Researcher: The target is a 2'-5' RNA ligase family protein from Marinicaulis, possibly one domain of it.
Target sequence: MTGHEGKRFNLFFALFPDQAAPDKIQALAAQLQNAHHLAGKPFVADRFHVSLQNLDRYECVPNEVVDSAGKAAAHLQQDSFDLTLDRAQSFSRGPGGCPLVLLPGDGVEALCEFHRNLGAALKREGLGRFAAFDFTPHLTLLYGDRLVEEHPVSPISWRVTEFSLVLSHVGQTRYDILGQWPLDEGAG
Starting nanobody, numbered sequentially along its chain: QVQLVESGGGLVQPGGSLRLSCAASGSTSSINQNGWYRQAPGKQRELVAHIFPLGIITYADSVKGRFTISRDNAKNTVYLQMNSLKPEDTAVYYCNEYAFRQGSSSGRLYPLSYSWGQGTQVTVSS

This is the structural model for those sequences.
């Protein structure tokens, strides 16, 4: 979220909404911004994501961490699943403002299982220091200037079929996707 | 449709070498993630080596220093040079390719195809 002097890169695993959902999410973000009179611009559609595991910040691309993370991802077996975002709220004010987020309904159990399985895979590759037990899955829309209480929204759904290792450039809007892995086809 | 064909497998004595090839046919993207995996009987498929879209290469600990992955873009072929082979390297070796296009505004990768080869047997035996 925030940048630090000298640490120009964030590394994390994430999943991205599919082709139809990003535009729906962006439209909803604009509606919520107007309805709640929020400052702060919604993210561009193809930057919306749900973070799965944070792998910290770095001054230089951390090749050793990327290597181990890639091994963890390559061996992860996780079925594809449907995910629905159906509530909005703000999280508490931080350095960048109050994040306005969407929260999952249907599919949240599968998403939490995914987070745990990825954490276990990271642990097996020597990256256990990043495996968090607390997980509040969410998709950030914008950083606003006031808190919005939790309320329902028109549901937005997609099928989660892949996940990515993302390198974010602090202070820029660009992601580099270092690797991407498909989920198993599973029962639909 | 992309098809991947492995070749170069066979029977070799411990300490020997083999070079596996993975030839791609069909329309492919210039942004690819390529890998070699192996599966011994009764075991889960495991990563051997990977080339990520931005060129980072990863090796399993068990093969590091002995195996080398490389890609010849002109031939659409990925190689696995396997030196100092051990009996525990015995497996069916599979190549794969995940092909992408890149989004215009974010650098996000969108899948175009995900393909596996049919496998080639490598047997390391006295």
């Amino acid at each position: 979220m925030t940048g630090h002097e000298g640490k120009r890169f964030n590394l994390f695993f994430a999943l991205f909404p599919d082709q139809a959902a990003p535009d729906k999410i962006q439209a909803l973000a604009a509606q919520l911004q107007n309805a709640h009179h929020l400052a702060g611009k919604p993210f561009v559609a193809d930057r919306f994501h749900v973070s799965l595991q944070n792998l910290d910040r770095y001054e230089c691309v951390p090749n050793e961490v990327v290597d181990s993370a890639g091994k963890a991802a390559a061996h992860l077996q996780q079925d594809s699943f449907d995910l629905t975002l159906d509530r909005a709220q703000s999280f508490s004010r931080g350095p960048g403002g109050c994040p306005l987020v969407l929260l999952p309904g249907d599919g949240v159990e599968a998403l939490c299982e995914f987070h745990r399985n990825l954490g276990a895979a990271l642990k097996r590759e020597g990256l256990g220091r990043f495996a968090a037990f607390d997980f509040t899955p969410h998709l950030t829309l914008l950083y606003g200037d006031r808190l919005v209480e939790e309320h329902p929204v028109s549901p937005i759904s997609w099928r989660v079929t892949e996940f990515s290792l993302v390198l974010s450039h602090v202070g820029q809007t660009r992601y580099d996707i270092l690797g991407q892995w498909p989920l198993d086809e599973g029962a639909g | 449709q992309v098809q991947l064909v492995e070749s170069g497998g066979g029977l070799v004595q411990p300490g020997g070498s083999l070079r596996l090839s993975c030839a791609a046919s069909g329309s492919t993207s210039s942004i690819n993630q390529n890998g070699w995996y192996r599966q011994a009987p009764g075991k889960q498929r495991e990563l051997v080596a990977h080339i990520f879209p931005l060129g980072i290469i990863t090796y399993a600990d068990s093969v590091k220093g002995r195996f080398t992955i490389s890609r010849d873009n002109a031939k659409n072929t990925v190689y696995l040079q396997m030196n100092s082979l051990k009996p525990e390297d015995t497996a069916v070796y599979y190549c794969n390719e995940y092909a992408f296009r890149q989004g215009s505004s974010s650098g996000r990768l969108y899948p175009l195809s995900y393909s596996w080869g049919q496998g080639t047997q490598v047997t390391v035996s006295s």
Every structure and every outcome discussed here is a computer prediction, not a laboratory measurement.

Researcher: The first mutation is H50L, in CDR2. In the baseline, the binder's H50 only grazes the target's W181. Could H50L give the binder a tighter hold on the target?

Modeller: Yes, a tighter hold is predicted, by a plain margin, so H50L joins the baseline. The new L50 still only grazes W181, and the binder's neighbouring F52 gives up its contact with the target's G179. A nonpolar side chain may suit the edge of a tryptophan better than histidine does, but the contacts alone don't explain the gain.

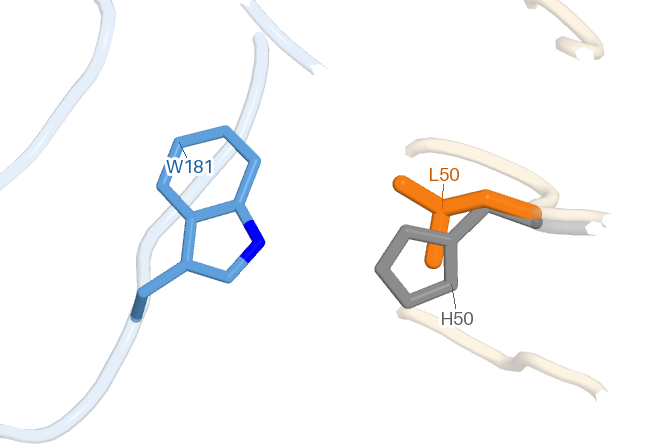
Close-up of H50L beside the target's W181, with the old side chain in gray, the new one in orange and the target in blue. In every panel, a dashed line is a polar contact in that particular model; the discussion ignores those that don't recur across predictions.

Researcher: Next is Y98E, in CDR3. The binder's Y98 lies against the target's Q180, W181 and P182. How do you rate Y98E for affinity: positive, negative or null?

Modeller: Negative, most likely, and by a large predicted margin. The baseline stays as it is. The model finds no binding pose it trusts for this variant, so there are no new contacts to read. The likely reason is that glutamate swaps a broad aromatic ring for a smaller, charged group where the ring rests on tryptophan and proline.

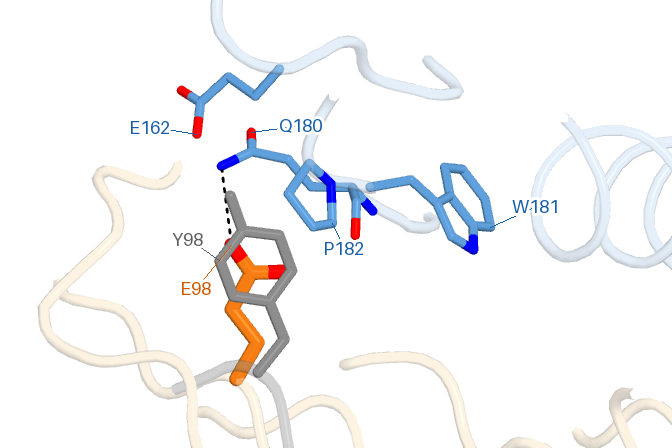
Close-up of Y98E, with the target's E162, Q180, W181 and P182.

Researcher: Now S104P, also in CDR3. The binder's S104 has no lasting contact with the target. Which better describes the S104P variant: a stronger binder than the baseline, or a weaker one?

Modeller: Neither; it is predicted to bind about equally well, and the baseline is unchanged. P104 makes only a marginal contact with the target's D46. With so little touching the target before or after, a small effect is what one would expect.

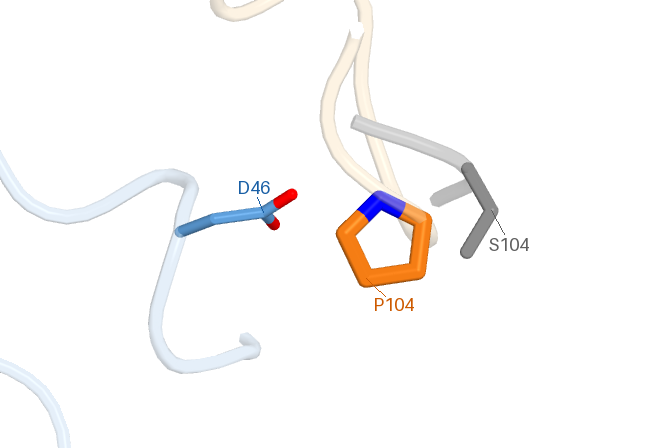
Close-up of S104P near the target's D46.

Researcher: R108T comes next, in CDR3. The side chain of the binder's R108 lies on the target's F16 and hydrogen-bonds to the backbone of P17. Is this variant a gain, a loss or neutral for binding?

Modeller: A loss, and a large one by prediction, so R108 stays. Again the model settles on no reliable pose. Threonine is much shorter and carries no charge, so it probably can't replace arginine's reach to F16 and P17.

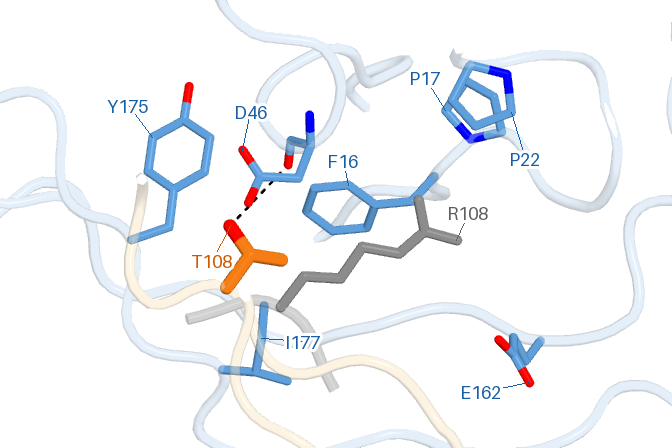
Close-up of R108T, with the target's F16, P17, P22, D46, E162, Y175 and I177.

Researcher: Then Y114R, towards the end of CDR3. The binder's Y114 rests against the target's P182. Should Y114R go into the affinity-maturation round?

Modeller: No; it is predicted to undermine binding badly, and the baseline keeps Y114. No trustworthy pose comes out for this variant. My inference is that a charged arginine is a poor substitute for a mostly nonpolar ring resting on proline.

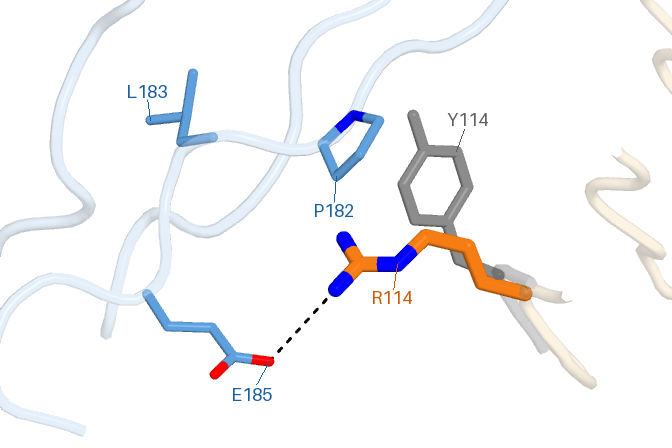
Close-up of Y114R, with the target's P182, L183 and E185.

Researcher: Moving to CDR2, the mutation is T58R. The binder's T58 hydrogen-bonds to the target's D67 and touches both D67 and K71. Can T58R be regarded as beneficial for engagement of the target?

Modeller: No, it is predicted to be strongly detrimental, and T58 remains. The model can't place the variant with confidence. Arginine could attract D67, but it also brings a positive charge towards K71, which is positive too. That conflict, along with the extra bulk, may be the problem.

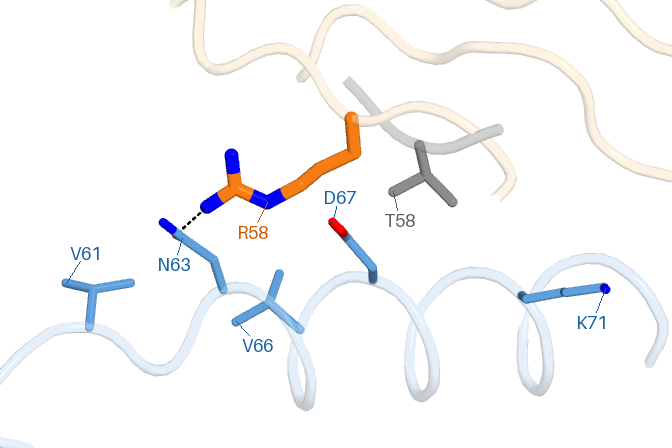
Close-up of T58R, with the target's V61, N63, V66, D67 and K71.

Researcher: L50I revisits the leucine now in the baseline. The binder's L50 just grazes the target's W181. Could isoleucine there give a tighter hold?

Modeller: No, the predicted hold stays similar, so L50 is kept. I50 brushes the target's A74 as well as W181, while the binder's F52 regains G179 and loses V66. The two side chains are alike in size and both nonpolar, which probably explains the small effect.

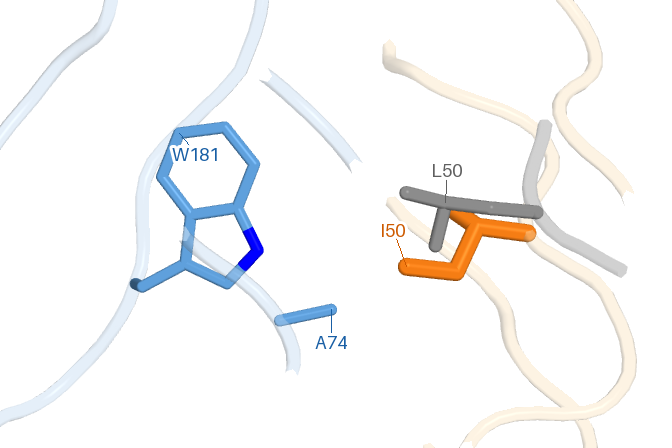
Close-up of L50I, with the target's A74 and W181.

Researcher: T58N returns to position 58. The binder's T58 still has its hydrogen bond to the target's D67 and its contacts with D67 and K71. Positive, negative or null for affinity?

Modeller: Negative, most likely, with a large predicted drop, so the baseline doesn't move. As with T58R, no dependable pose emerges. Asparagine is polar, uncharged and not much larger than threonine, so charge can't be the reason here, and the contacts offer no clear explanation.

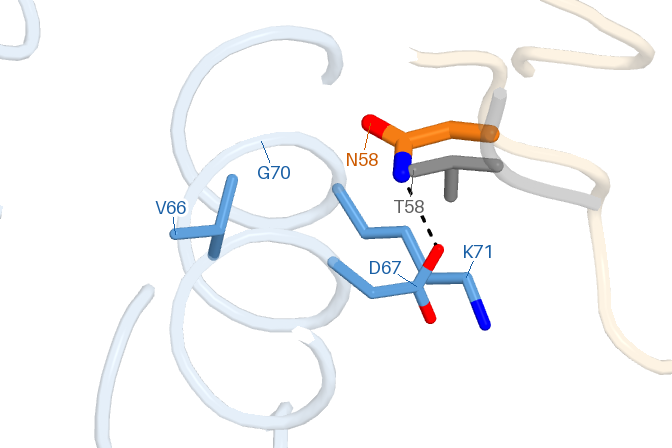
Close-up of T58N, with the target's V66, D67, G70 and K71.

Researcher: F52L is next, in CDR2. In the current baseline, the binder's F52 touches the target's V66, G70, L178 and W181. Is the F52L variant a stronger binder than the baseline, or a weaker one?

Modeller: A stronger binder, by a plain predicted margin, so F52L is carried forward alongside H50L. L52 keeps L178 and W181 but gives up V66 and G70. Fewer contacts with a better outcome is not something the contact list explains. One possibility is that a smaller nonpolar side chain is simply easier to fit here.

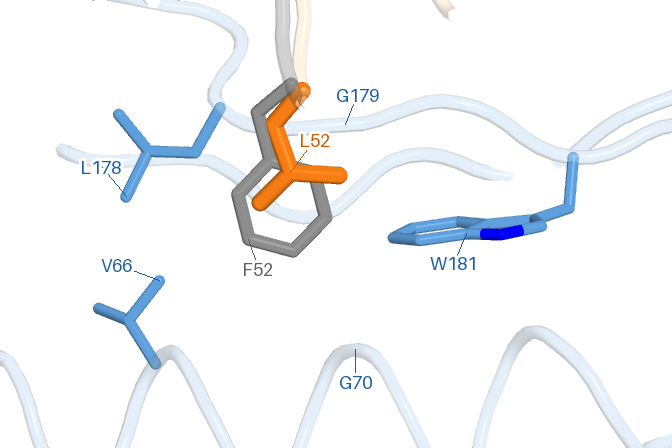
Close-up of F52L, with the target's V66, G70, L178, G179 and W181.

Researcher: Back in CDR3, the mutation is G107L. The binder's G107 makes only slight contact with the target's Y175 and I177. Would you label this variant gain, loss or neutral?

Modeller: Neutral, by prediction, and G107 stays in the baseline. L107 does reach the target, touching D46, R47, T173 and R174. But the binder's S106 loses its hydrogen bond and its packing with D46, and the binder's P53 loses L178. The new contacts and the lost ones may roughly cancel out.

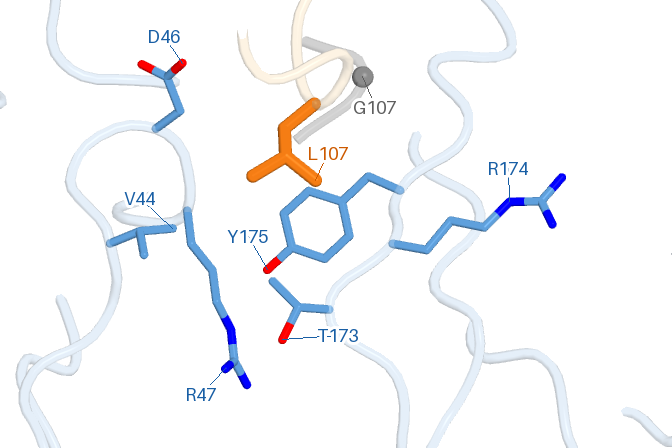
Close-up of G107L, with the target's V44, D46, R47, T173, R174 and Y175.

Researcher: S106R is its neighbour. The binder's S106 hydrogen-bonds to the target's D46, packs against it, and pairs backbone to backbone with Y175. Should S106R go into the affinity-maturation round?

Modeller: Optional; predicted binding seems unaffected, and the baseline keeps S106. R106 only skims Y175, so the contacts with D46 and the backbone pairing are gone, and the binder's P53 again loses L178. This suggests that the serine's contacts, neat as they look, contribute little that the rest of the interface can't supply.

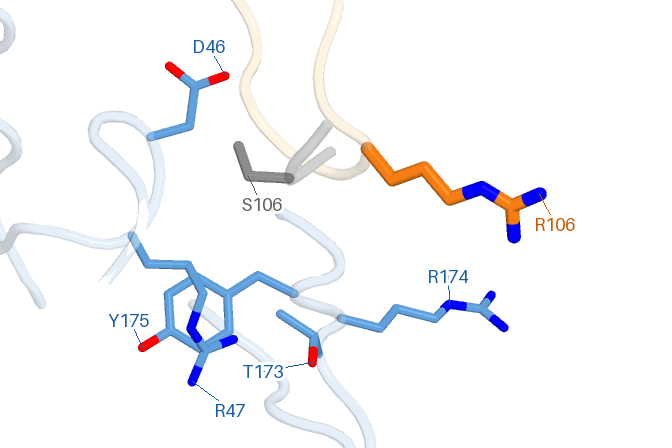
Close-up of S106R, with the target's D46, R47, T173, R174 and Y175.

Researcher: Y59R is in CDR2. The binder's Y59 meets the target through its backbone, which hydrogen-bonds to K71. Can arginine there be regarded as beneficial?

Modeller: No, it is predicted to be inconsequential, so Y59 stays. R59 loses that backbone bond and comes only loosely near D67 and K71, and the binder's T58 loses its hydrogen bond to D67. The tyrosine side chain has no listed contact with the target, so replacing it probably costs little directly.

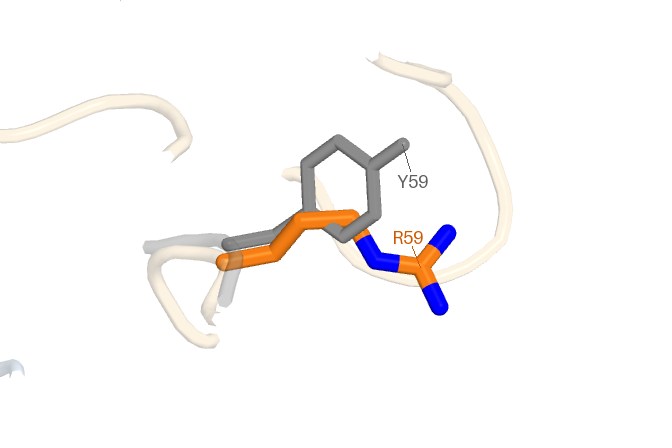
Close-up of Y59R, where no target residue is close enough to be drawn.

Researcher: T58D goes back to position 58, where the binder's T58 hydrogen-bonds to the target's D67 and touches D67 and K71. Could aspartate give a tighter hold?

Modeller: No, a much looser hold is predicted, and T58 stays. There is no pose worth reading. Aspartate might attract K71, but it puts a negative charge near D67, which is also negative. D67 and K71 lie so close together that either charge at position 58 meets a like one.

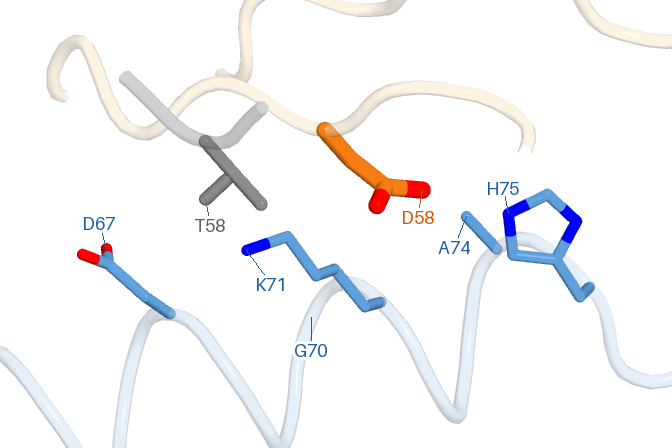
Close-up of T58D, with the target's D67, G70, K71, A74 and H75.

Researcher: T58I is at the same position, so the contacts at stake are again the hydrogen bond to the target's D67 and the packing on D67 and K71. Positive, negative or null?

Modeller: Positive, most likely, by a plain margin, so T58I joins H50L and F52L in the baseline. I58 packs on D67, G70 and K71. It can't make the old hydrogen bond, and the binder's P53 loses L178 and G179. An uncharged, nonpolar side chain probably avoids the charge conflict and can still lie against G70 and its neighbours.

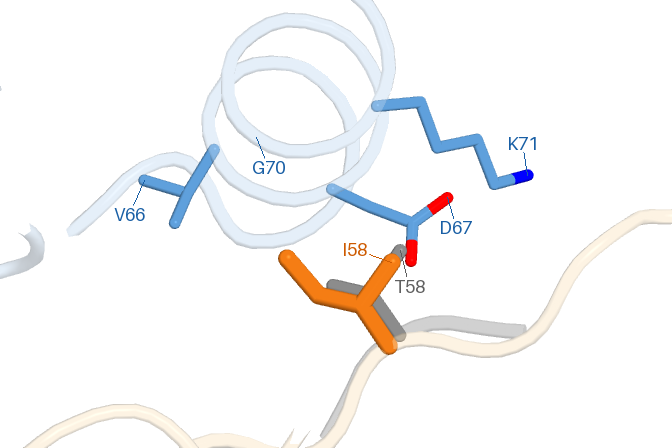
Close-up of T58I, with the target's V66, D67, G70 and K71.

Researcher: L54G, also in CDR2, removes a side chain that packs on the target's D176. Is the variant a stronger binder than the baseline, or a weaker one?

Modeller: Neither; it is predicted to bind equivalently, and L54 stays. G54 has no stable contact with the target. A nonpolar leucine against an acidic residue is probably not worth much, which would explain why its loss goes unnoticed.

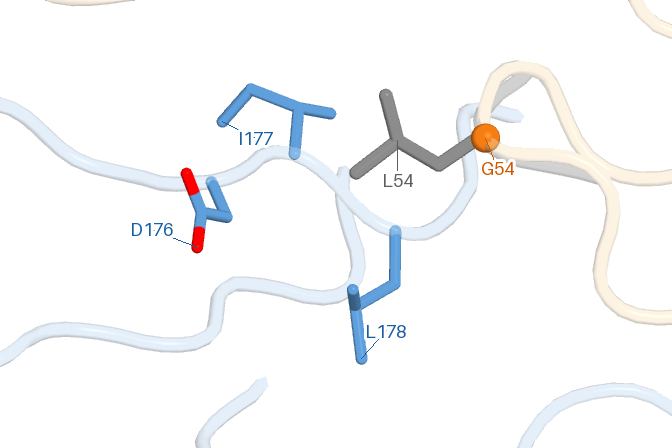
Close-up of L54G, with the target's D176, I177 and L178.

Researcher: S105Y is in CDR3. The binder's S105 hydrogen-bonds to the target's D46. Gain, loss or neutral?

Modeller: Neutral, by prediction, so the baseline keeps S105. The bond to D46 disappears, and the backbone of Y105 hydrogen-bonds to the target's R174 instead. One polar contact replacing another may leave the balance about even.

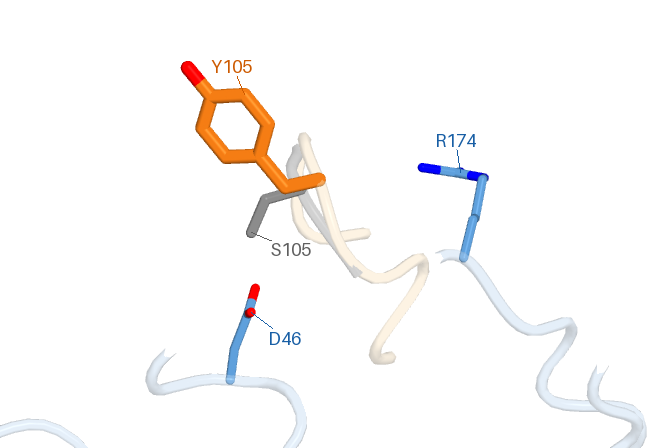
Close-up of S105Y, with the target's D46 and R174.

Researcher: Y114V returns to the tyrosine that rests on the target's P182. Should valine there go into the affinity-maturation round?

Modeller: Optional; predicted binding seems unaffected, and Y114 stays. V114 still packs on P182, though the binder's Y98 loses its contact with Q180. Set beside Y114R, this suggests the position needs a nonpolar surface more than an aromatic ring.

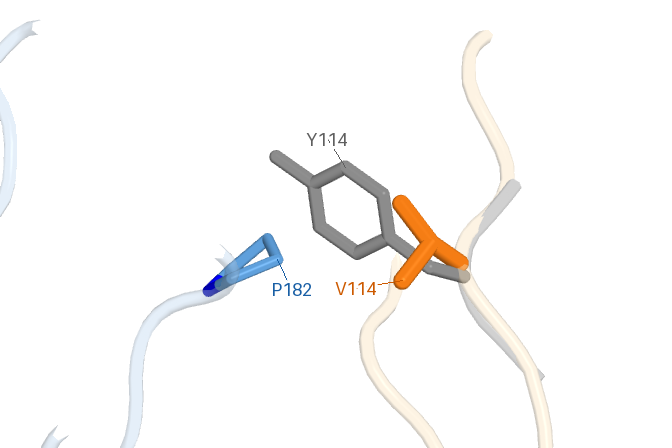
Close-up of Y114V, with the target's P182.

Researcher: So which design is the overall best?

Modeller: The one carrying H50L, F52L and T58I, all in CDR2. It is predicted to be far better than the starting design, with a confidently modelled interface.
Best design: QVQLVESGGGLVQPGGSLRLSCAASGSTSSINQNGWYRQAPGKQRELVALILPLGIIIYADSVKGRFTISRDNAKNTVYLQMNSLKPEDTAVYYCNEYAFRQGSSSGRLYPLSYSWGQGTQVTVSS

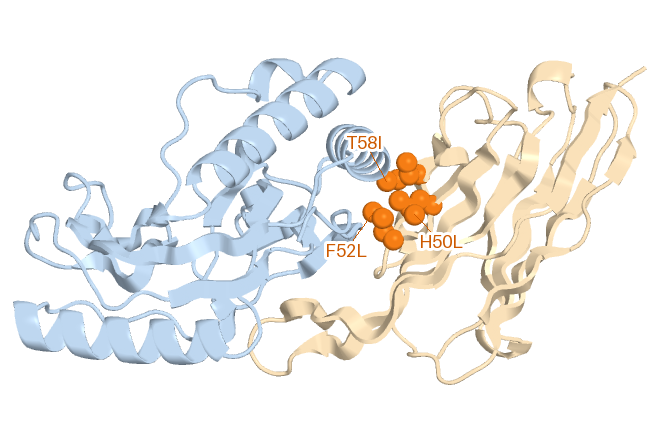
The whole final complex, with the target in pale blue, the binder in pale orange and the side chains that differ from the start as orange spheres.

Researcher: What does this target want from a binder?

Modeller: The predictions favor nonpolar, uncharged side chains in the middle of CDR2. At position 50, leucine beats histidine and isoleucine does as well as leucine. At 52, leucine beats phenylalanine. At 58, beside the target's D67 and K71, isoleucine beats threonine, while arginine, asparagine and aspartate all fare far worse, so charge is best avoided there and polarity alone is no safeguard.

In CDR3, the predictions favor keeping Y98 against Q180, W181 and P182, and certainly not putting glutamate there. They favor R108 for its reach to F16 and P17, with threonine a poor stand-in. Position 114 needs something nonpolar against P182: tyrosine and valine serve equally, arginine does not.

Other positions look tolerant of the changes tried: 54, 59, and 104 to 107. A listed contact there, even a hydrogen bond to D46, is no proof that the residue matters. Q33, L47, I56, D61, F100 and L109 also touch the target in the model, but no variant tests them, so their importance remains open.